# Design review: an antibody Fv against an RCK C-terminal domain-containing protein

The binder covers a patch of β-strands and adjoining loops on an RCK C-terminal domain-containing protein from a Candidatus Bathyarchaeota archaeon. The strands mix hydrophobic and polar side chains, while the loops present both positive and negative charges.

Target sequence: MVLRDIEPHPVLNLAIKAAEETVAQACVTEGSPLVGKTLKEARVQDNTGMWVQVIKRGGKTLRPKGDSRIQNGDVLIASGYSKGVESFKKLASPEQTCQIEE

Starting Fv: VH: EVQLVQSGAEVKKPGASVKVSCEASGYTFYRYFINWVRQATGQGPEWMGWMLLILDLTGYAQKFQGRVTLTGDTSISTAYMELSSLRSEDTAVYYCARDGEEFFSGGDSAFDLWGRGTLVTVSS VL: DIVMTQSPSILSASVGDRVTITCRASQTIDDDLAWYQQKPAEAPKLLIYKTDELQSGVPSRFSGSGSGTEFTLTISSLQPDDFGIYYCQQDYSEEWNFGQGTKVEIK

The predicted pose of the binder on its target:
């Protein structure tokens, strides 16, 4: 995946990894089953163990709610456990890579 | 024990900037979103923005975009709100408030913990 | 922005009265509404979130109801400590708009 991983503040990252918690980001591509679903409908937590906490969209950083609808091109930032990262990224971008806008 | 402690009242002239601090104690500060809300006398509260220290991310209300800057210092569990180009209509009490939804777990909540507020008076 | 309109602006009531405050949203906000109480010179205090979820430590005489665009806060038997200003807040969008407030005062 071309998307760079997001990292917590360096000092905090050590404490987060010690607790086996993680933060990951993924780009939502056109082929993703997430496109057009609300966070409630997508059940990302149930399927991956990760909670979507922030959406980056069109240069804006959004705090989504359960009825927030996921769009093609979104960058999802999720929290959870390391086990869920790969399934979370695959759910968002199963066959494509996308460019992260600055 | 669980509290947000804000810096003291400020008196500023038009065109100046103000920086208000909000120090958390009694909980793991960086695991929560911190919001800034202001309230002018006789008016309802007005949301200004949120910050998430663990990722150094911010989101701003459109009205304040370009004038407000939210920052934080994880080493002292403190968030800051800086408002620039002050005008008389910026006279208000400025609050920090915790979003009750913890970043590493799901849940519903609202602003469940507030600082006492910081009065900022902008006058000639 | 989602405009949150409260009514009445001022409500005069006696201790023991059942008090109802309404909040109307300019568009649907599902059940994403919170209620706050604010006393003079104090920060707002969360009472209810998600329309009807009572915040920990809040007396059970407070309750909330509604959905979509119409919401109510009810105080079943008004107590002396309940006089103050009440605000609703939408938690549906990232603008977090508040209502203009309802003042509950002694009749």
């Amino acid at each position: 995946m071309v998307l760079r991983d997001i990292e917590p503040h360096p000092v905090l990252n050590l404490a987060i990894k010690a607790a086996e918690e993680t933060v990951a980001q993924a780009c939502v591509t056109e082929g993703s089953p997430l496109v057009g679903k609300t966070l409630k409908e997508a059940r990302v937590q149930d399927n991956t163990g990760m909670w979507v906490q922030v959406i980056k969209r069109g240069g804006k950083t959004l705090r989504p709610k359960g009825d927030s609808r996921i769009q093609n091109g979104d960058v999802l930032i999720a929290s959870g456990y390391s086990k869920g990262v790969e399934s979370f990224k695959k759910l968002a971008s199963p066959e494509q890579t996308c460019q992260i806008e600055e | 024990e669980v509290q947000l402690v804000q810096s003291g009242a400020e008196v500023k002239k038009p065109g100046a900037s103000v920086k208000v601090s909000c120090e958390a104690s009694g909980y793991t500060f960086y695991r929560y979103f911190i919001n800034w809300v202001r309230q002018a006398t006789g008016q309802g509260p007005e949301w200004m923005g949120w910050m998430l220290l663990i990722l150094d991310l911010t989101g701003y209300a459109q009205k304040f975009q370009g004038r407000v800057t939210l920052t934080g210092d994880t080493s002292i569990s403190t968030a800051y709100m800086e408002l620039s180009s002050l005008r008389s209509e910026d006279t208000a009490v400025y609050y920090c408030a915790r979003d009750g939804e913890e970043f590493f777990s799901g849940g519903d909540s609202a602003f469940d913990l507030w600082g006492r507020g910081t009065l900022v008076t902008v006058s000639s | 922005d989602i405009v949150m309109t409260q009514s009445p602006s001022i409500l005069s009531a006696s201790v023991g009265d059942r008090v109802t405050i309404t909040c109307r949203a300019s568009q649907t906000i599902d059940d994403d509404l919170a209620w706050y109480q604010q006393k003079p010179a104090e920060a707002p205090k969360l009472l209810i979130y998600k329309t009807d979820e009572l915040q920990s430590g809040v007396p059970s005489r407070f309750s909330g109801s509604g959905s979509g665009t119409e919401f109510t806060l009810t105080i079943s038997s008004l107590q002396p400590d309940d006089f103050g200003i009440y605000y609703c807040q939408q938690d549906y969008s990232e603008e977090w708009n508040f209502g203009q407030g309802t003042k509950v005062e002694i009749k």

None of these binders has been made or assayed, so all structures and outcomes are computed predictions. Binder residues carry H: or L: for the heavy or light chain, and target residues have no prefix. Numbering is sequential along each chain, not by an antibody scheme.

In the starting model, H:Phe103 and H:Phe104 of CDR-H3 rest on the target around Val23 and Ser79, and CDR-H2 reaches its N-terminal stretch. Salt bridges join H:Arg31 to Glu21, H:Asp99 and H:Glu101 to Arg63, and L:Asp91 to Lys65.

## Heavy-chain aromatics on the strands

Step 1. The H:Y30N/H:W50M/H:G106N variant is predicted to lose affinity. H:Met50 lies against Thr61 and Arg63 as the tryptophan does, and H:Asn106 adds contacts with Gln45 and Trp51. However, H:Asn30 gives up the tyrosine's packing against Leu12, and the binder shifts, loosening CDR-H2 from the N-terminal stretch. The new contacts apparently do not compensate.

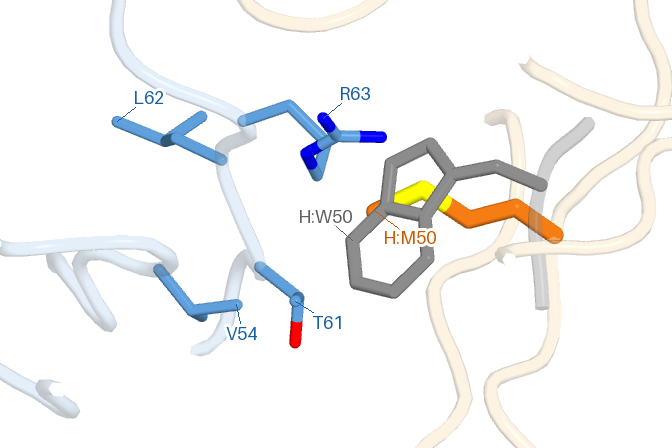
H:W50M beside Thr61 and Arg63, with the old side chain in gray, the new one in orange and target residues in blue. In every panel, a dashed line is a polar contact in that particular model; the text counts only contacts that most of the models share.

Step 2. Consider H:F33E/H:F104L/H:S105L, which is expected to hurt binding badly. The variant cannot be placed reliably, so its contacts are unknown. A plausible cause is the removal of two rings: H:Phe33 from Val54 and Arg63, and H:Phe104 from Ile16, Glu21, Val23 and Ser79.

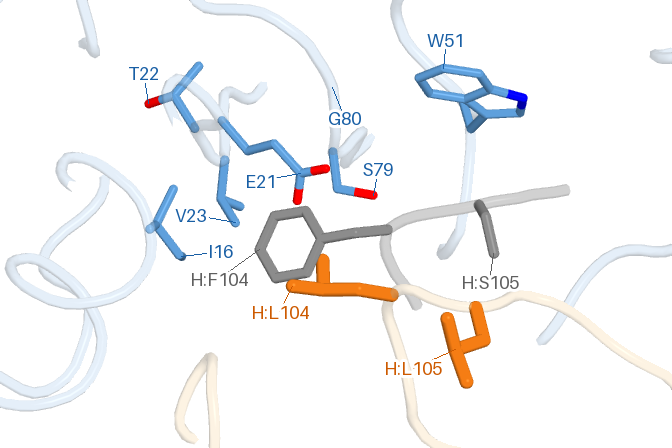
H:F104L/H:S105L with target residues including Glu21, Val23, Trp51 and Ser79.

Step 3. With H:F104Y/L:D91Y, modelled binding appears diminished. H:Tyr104 adds only a hydroxyl, yet it leaves the phenylalanine's site and merely grazes Gln53 and Gly66 in a shifted complex. L:Tyr91 makes a backbone hydrogen bond to Lys65 in place of the aspartate's salt bridge, and H:Glu101 loses its bridge to Arg63.

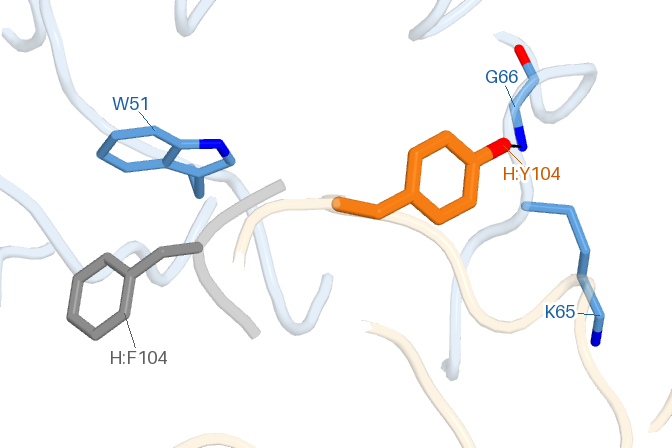
H:F104Y with target Trp51, Lys65 and Gly66, the old binder overlaid on the new pose.

Step 4. The H:I54L/H:F103I variant gains predicted affinity and replaces the start as the best design so far. H:Leu54 keeps the backbone hydrogen bond with His9 and the contact with Leu12, trading Ile16 for Pro8. H:Ile103 packs less widely than phenylalanine but retains the backbone hydrogen bonds to Gln53 and Ser79. A ring therefore seems unnecessary here, although neither substitution can be credited alone.

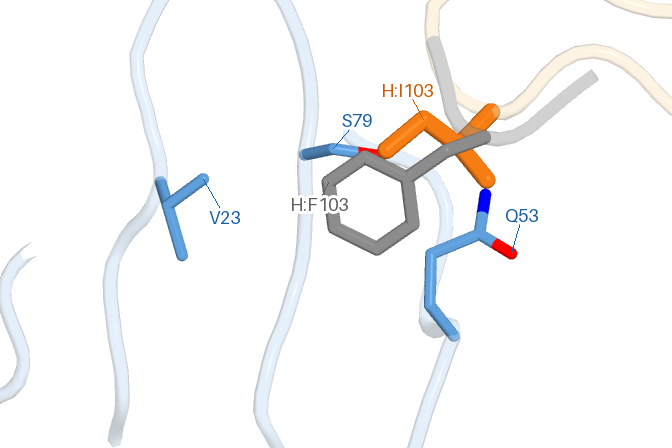
H:F103I with target Val23, Gln53 and Ser79.

Step 5. Take H:T58L/H:I103E/H:S105T, which is predicted to hurt binding severely. No dependable complex emerges. H:Thr58 and H:Ser105 only brush the target beforehand, so suspicion falls on H:Glu103, whose charge would be costly to bury where isoleucine meets Gln53.

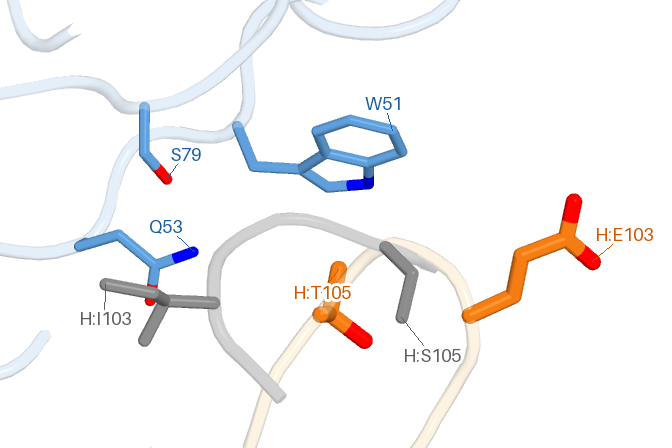
H:I103E/H:S105T placed on the earlier design's pose, with target Trp51, Gln53 and Ser79.

Step 6. In the presence of H:Y30F/H:L54E/H:F104W, computed binding appears greatly diminished. H:Trp104 still covers Glu21 and Ser79, but the binder moves. H:Phe30 and H:Glu54 keep none of their predecessors' contacts around Pro8, His9 and Leu12. The bulkier ring may displace the binder, or glutamate may suit that largely hydrophobic stretch poorly.

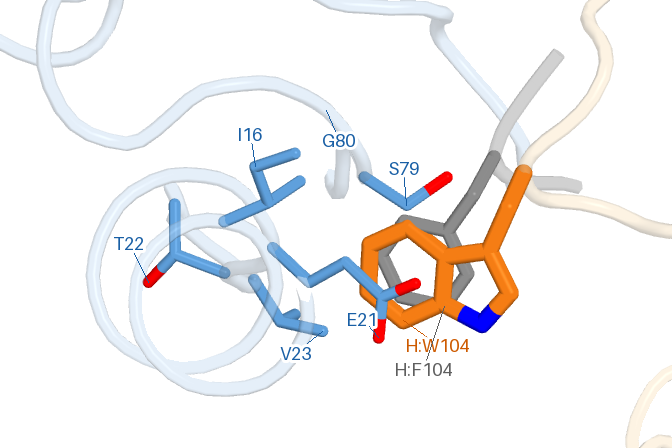
H:F104W with target residues including Glu21, Thr22, Ser79 and Gly80.

## The charged loops and neighbouring strands

Step 7. The H:R31E/H:D99R/L:E94L variant is expected to lose much of its affinity. It has no trustworthy modelled pose, but charge offers a likely explanation. The heavy-chain reversals would turn salt bridges with Glu21 and Arg63 into repulsions, and L:Leu94 cannot reproduce the glutamate's hydrogen bond to the Arg63 backbone.

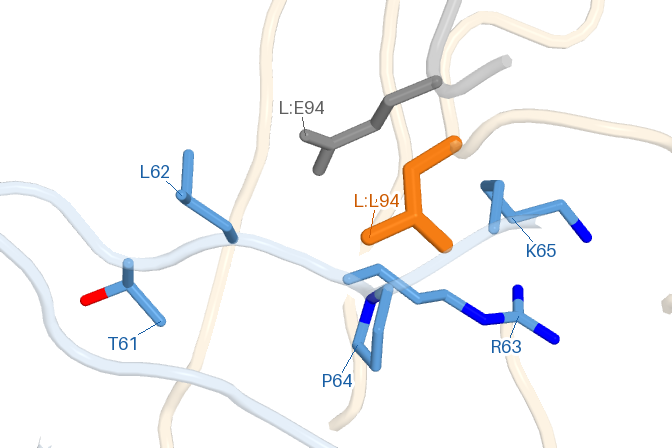
L:E94L placed on the earlier design's pose, with target Thr61 through Lys65.

Step 8. Now consider H:I103Q/L:S93A, which sharply weakens predicted binding. L:Ala93 remains peripheral, like the serine. H:Gln103 moves to Trp51 and abandons the backbone hydrogen bonds to Gln53 and Ser79, suggesting that a hydrophobic side chain helps seat this backbone. The rearrangement also brings H:Asp108 and L:Asp31 close to the similarly charged Asp67.

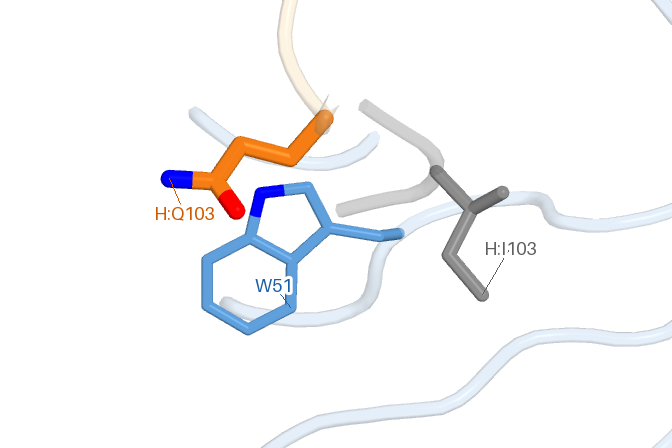
H:I103Q with target Trp51, the old binder overlaid on the new pose.

Step 9. With H:D99E/L:D30N/L:Y92K, modelled binding appears enhanced, and all three substitutions are carried forward. L:Lys92 replaces the tyrosine's packing and backbone bonds at Gly66 and Asp67 with a salt bridge to Asp67. L:Asn30 hydrogen-bonds to the same residue, whereas the aspartate has no lasting contact. H:Glu99 preserves the bridge to Arg63, and H:Asp108 gains one to Lys65. Better charge matching around Asp67 probably contributes.

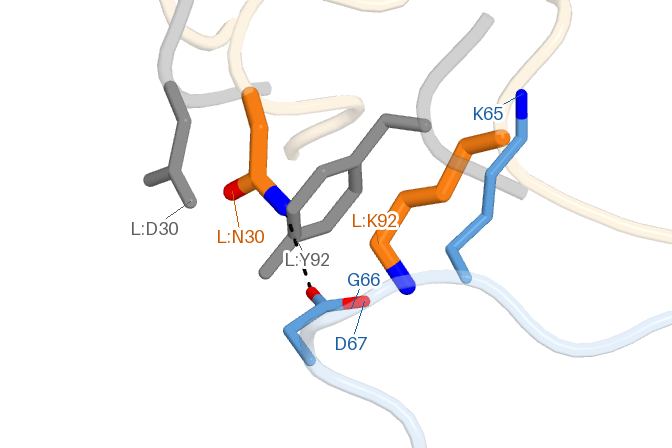
L:Y92K/L:D30N with target Lys65, Gly66 and Asp67.

## The Glu21 loop and the N-terminal stretch

Step 10. The H:L53G/H:L55I/H:F104E variant suffers a large predicted loss of affinity. H:Glu104 leaves the phenylalanine's site, perhaps repelled by Glu21. H:Ile55 slides from Ile6 and Pro8 toward Val54 and Ile77 as the binder shifts. Neither residue at H:53 makes steady contact, so any effect there is probably indirect.

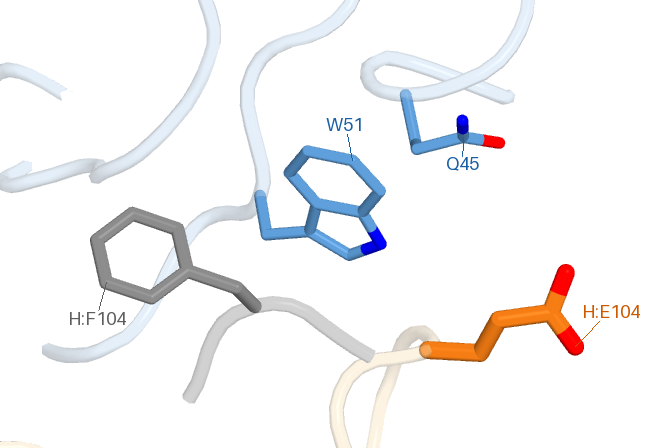
H:F104E with target Gln45 and Trp51, the old binder overlaid on the new pose.

Step 11. Take H:R31H/H:T58D/H:I103N, which is expected to hurt binding greatly. H:His31 loses the salt bridge to Glu21, and H:Asp58 lacks even the threonine's light touch on Thr61. In the shifted complex, the H:Asn103 backbone bonds to Trp51 instead of Gln53 and Ser79. This echoes glutamine and again suggests that polar side chains unseat the loop.

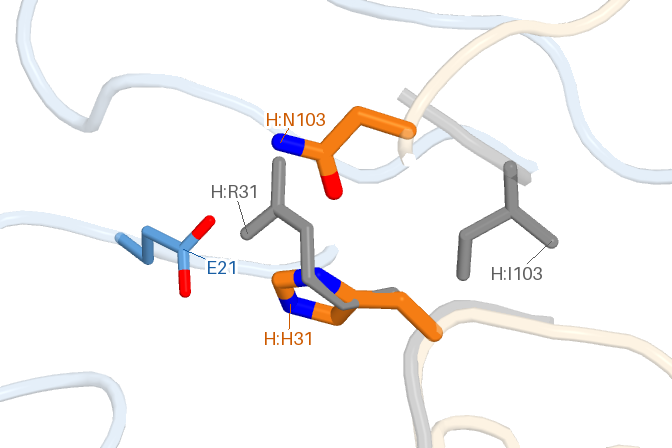
H:I103N/H:R31H with target Glu21, the old binder overlaid on the new pose.

Step 12. In the presence of H:R31Y/H:D108G, computed binding appears enhanced, making this the best design so far. The new residues hardly touch the target, and the salt bridges from these positions to Glu21 and Lys65 disappear. Contacts with Pro8, His9 and Leu12 are also lost, and H:Glu102 approaches the like charge of Glu21.

In return, H:Leu57 regains Val54 and H:Gly106 makes a backbone hydrogen bond to Gln53. Glycine at H:108 may let CDR-H3 settle more comfortably, but the contacts do not readily explain the gain.

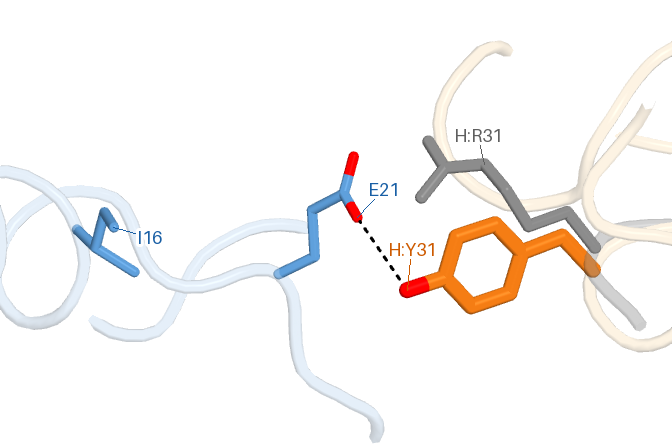
H:R31Y with target Ile16 and Glu21.

## Packing around Arg63 and Ser79

Step 13. The H:W50F/L:D91W variant is predicted to lose affinity. H:Phe50 keeps Arg63 but no longer reaches Thr61. L:Trp91 lies against Arg63 and Lys65 without the aspartate's salt bridge, and the binder shifts, parting L:Lys92 from Asp67. As in step 3, an aromatic at L:91 seems a poor exchange for a charge pair.

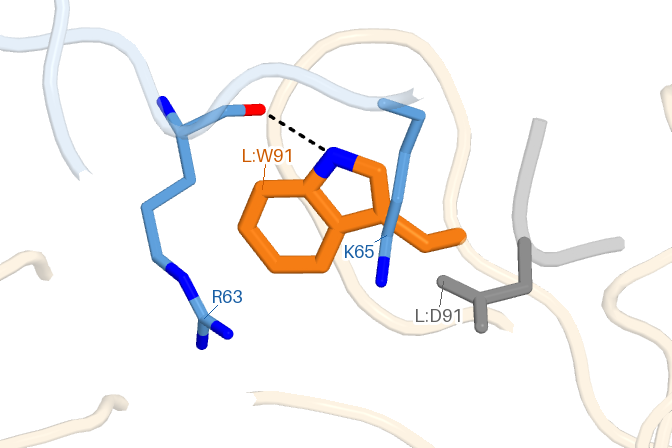
L:D91W with target Arg63 and Lys65.

Step 14. Consider H:F104N/H:G108I, which strongly impairs modelled binding. H:Asn104 hydrogen-bonds to Ser79 and the Gly80 backbone but forfeits the ring's packing across Glu21, Thr22 and Val23. The binder moves, H:Ile103 loses its bond to Ser79, and H:Ile108 finds no stable partner. The polar bonds apparently cannot replace the ring's broad contact.

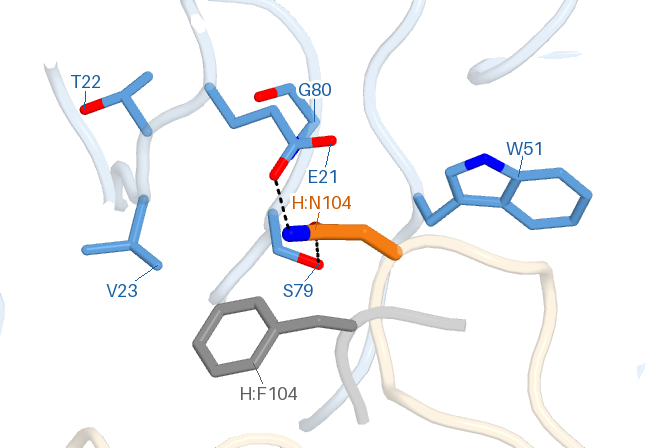
H:F104N with target residues including Glu21, Val23, Ser79 and Gly80.

Step 15. With H:F33W/H:L57Y/H:E102L, predicted binding appears much diminished. H:Leu102 removes the like charge near Glu21, and H:Tyr57 adds Lys56 to the leucine's contacts. However, H:Trp33 leaves Gln53 for Leu62 and Pro64, and H:Ile103 loses its hold on Gln53 and Ser79. The larger rings may push the binder out of position.

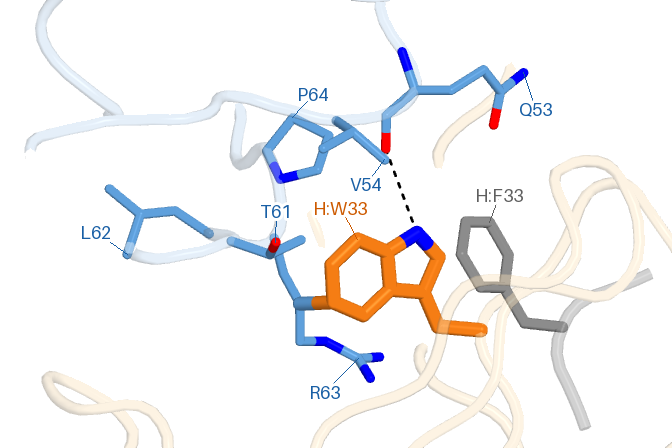
H:F33W with target residues including Gln53, Leu62, Arg63 and Pro64.

Step 16. The H:G108D/L:W96R variant is expected to lose affinity. L:Arg96 puts a positive charge beside Arg63 where tryptophan provides packing, a likely penalty. Restoring H:Asp108 does not restore its bridge to Lys65, and both H:Phe33 and H:Gly106 lose contact with Gln53.

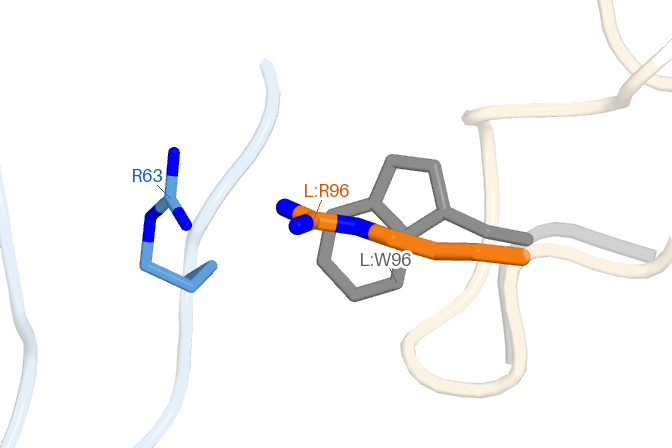
L:W96R with target Arg63.

## The whole interface

The best design overall comes from step 12 and is predicted to bind far better than the start. It combines H:I54L/H:F103I, H:D99E/L:D30N/L:Y92K and H:R31Y/H:D108G.

Final Fv: VH: EVQLVQSGAEVKKPGASVKVSCEASGYTFYYYFINWVRQATGQGPEWMGWMLLLLDLTGYAQKFQGRVTLTGDTSISTAYMELSSLRSEDTAVYYCAREGEEIFSGGGSAFDLWGRGTLVTVSS VL: DIVMTQSPSILSASVGDRVTITCRASQTINDDLAWYQQKPAEAPKLLIYKTDELQSGVPSRFSGSGSGTEFTLTISSLQPDDFGIYYCQQDKSEEWNFGQGTKVEIK

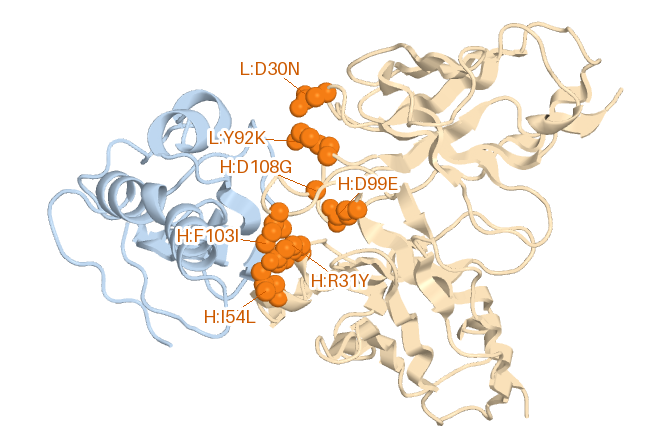
The final complex, with the target in pale blue, the binder in pale orange and side chains that differ from the start as orange spheres.

Every step changes several residues, so preferences at single positions are inferences. On the strands, the predictions favor a hydrophobic residue at H:103, isoleucine or phenylalanine, with its backbone bonded to Gln53 and Ser79. They favor phenylalanine at H:104, where every replacement tried belongs to a poorer design. Leucines at H:55 and H:57 cover Val23, Val54 and Ile77.

Around Arg63, the favored arrangement combines H:Phe33, H:Trp50 and L:Trp96 with acidic residues at H:99 and L:94. Lys65 pairs with L:Asp91, and Asp67 with L:Lys92 and L:Asn30. The Glu21 salt bridge and several N-terminal contacts appear dispensable, at least alongside H:Tyr31 and H:Gly108.

The predictions argue against polar or charged side chains at H:103 and H:104, aromatics at L:91, positive charges facing Arg63, and replacing the rings that surround it.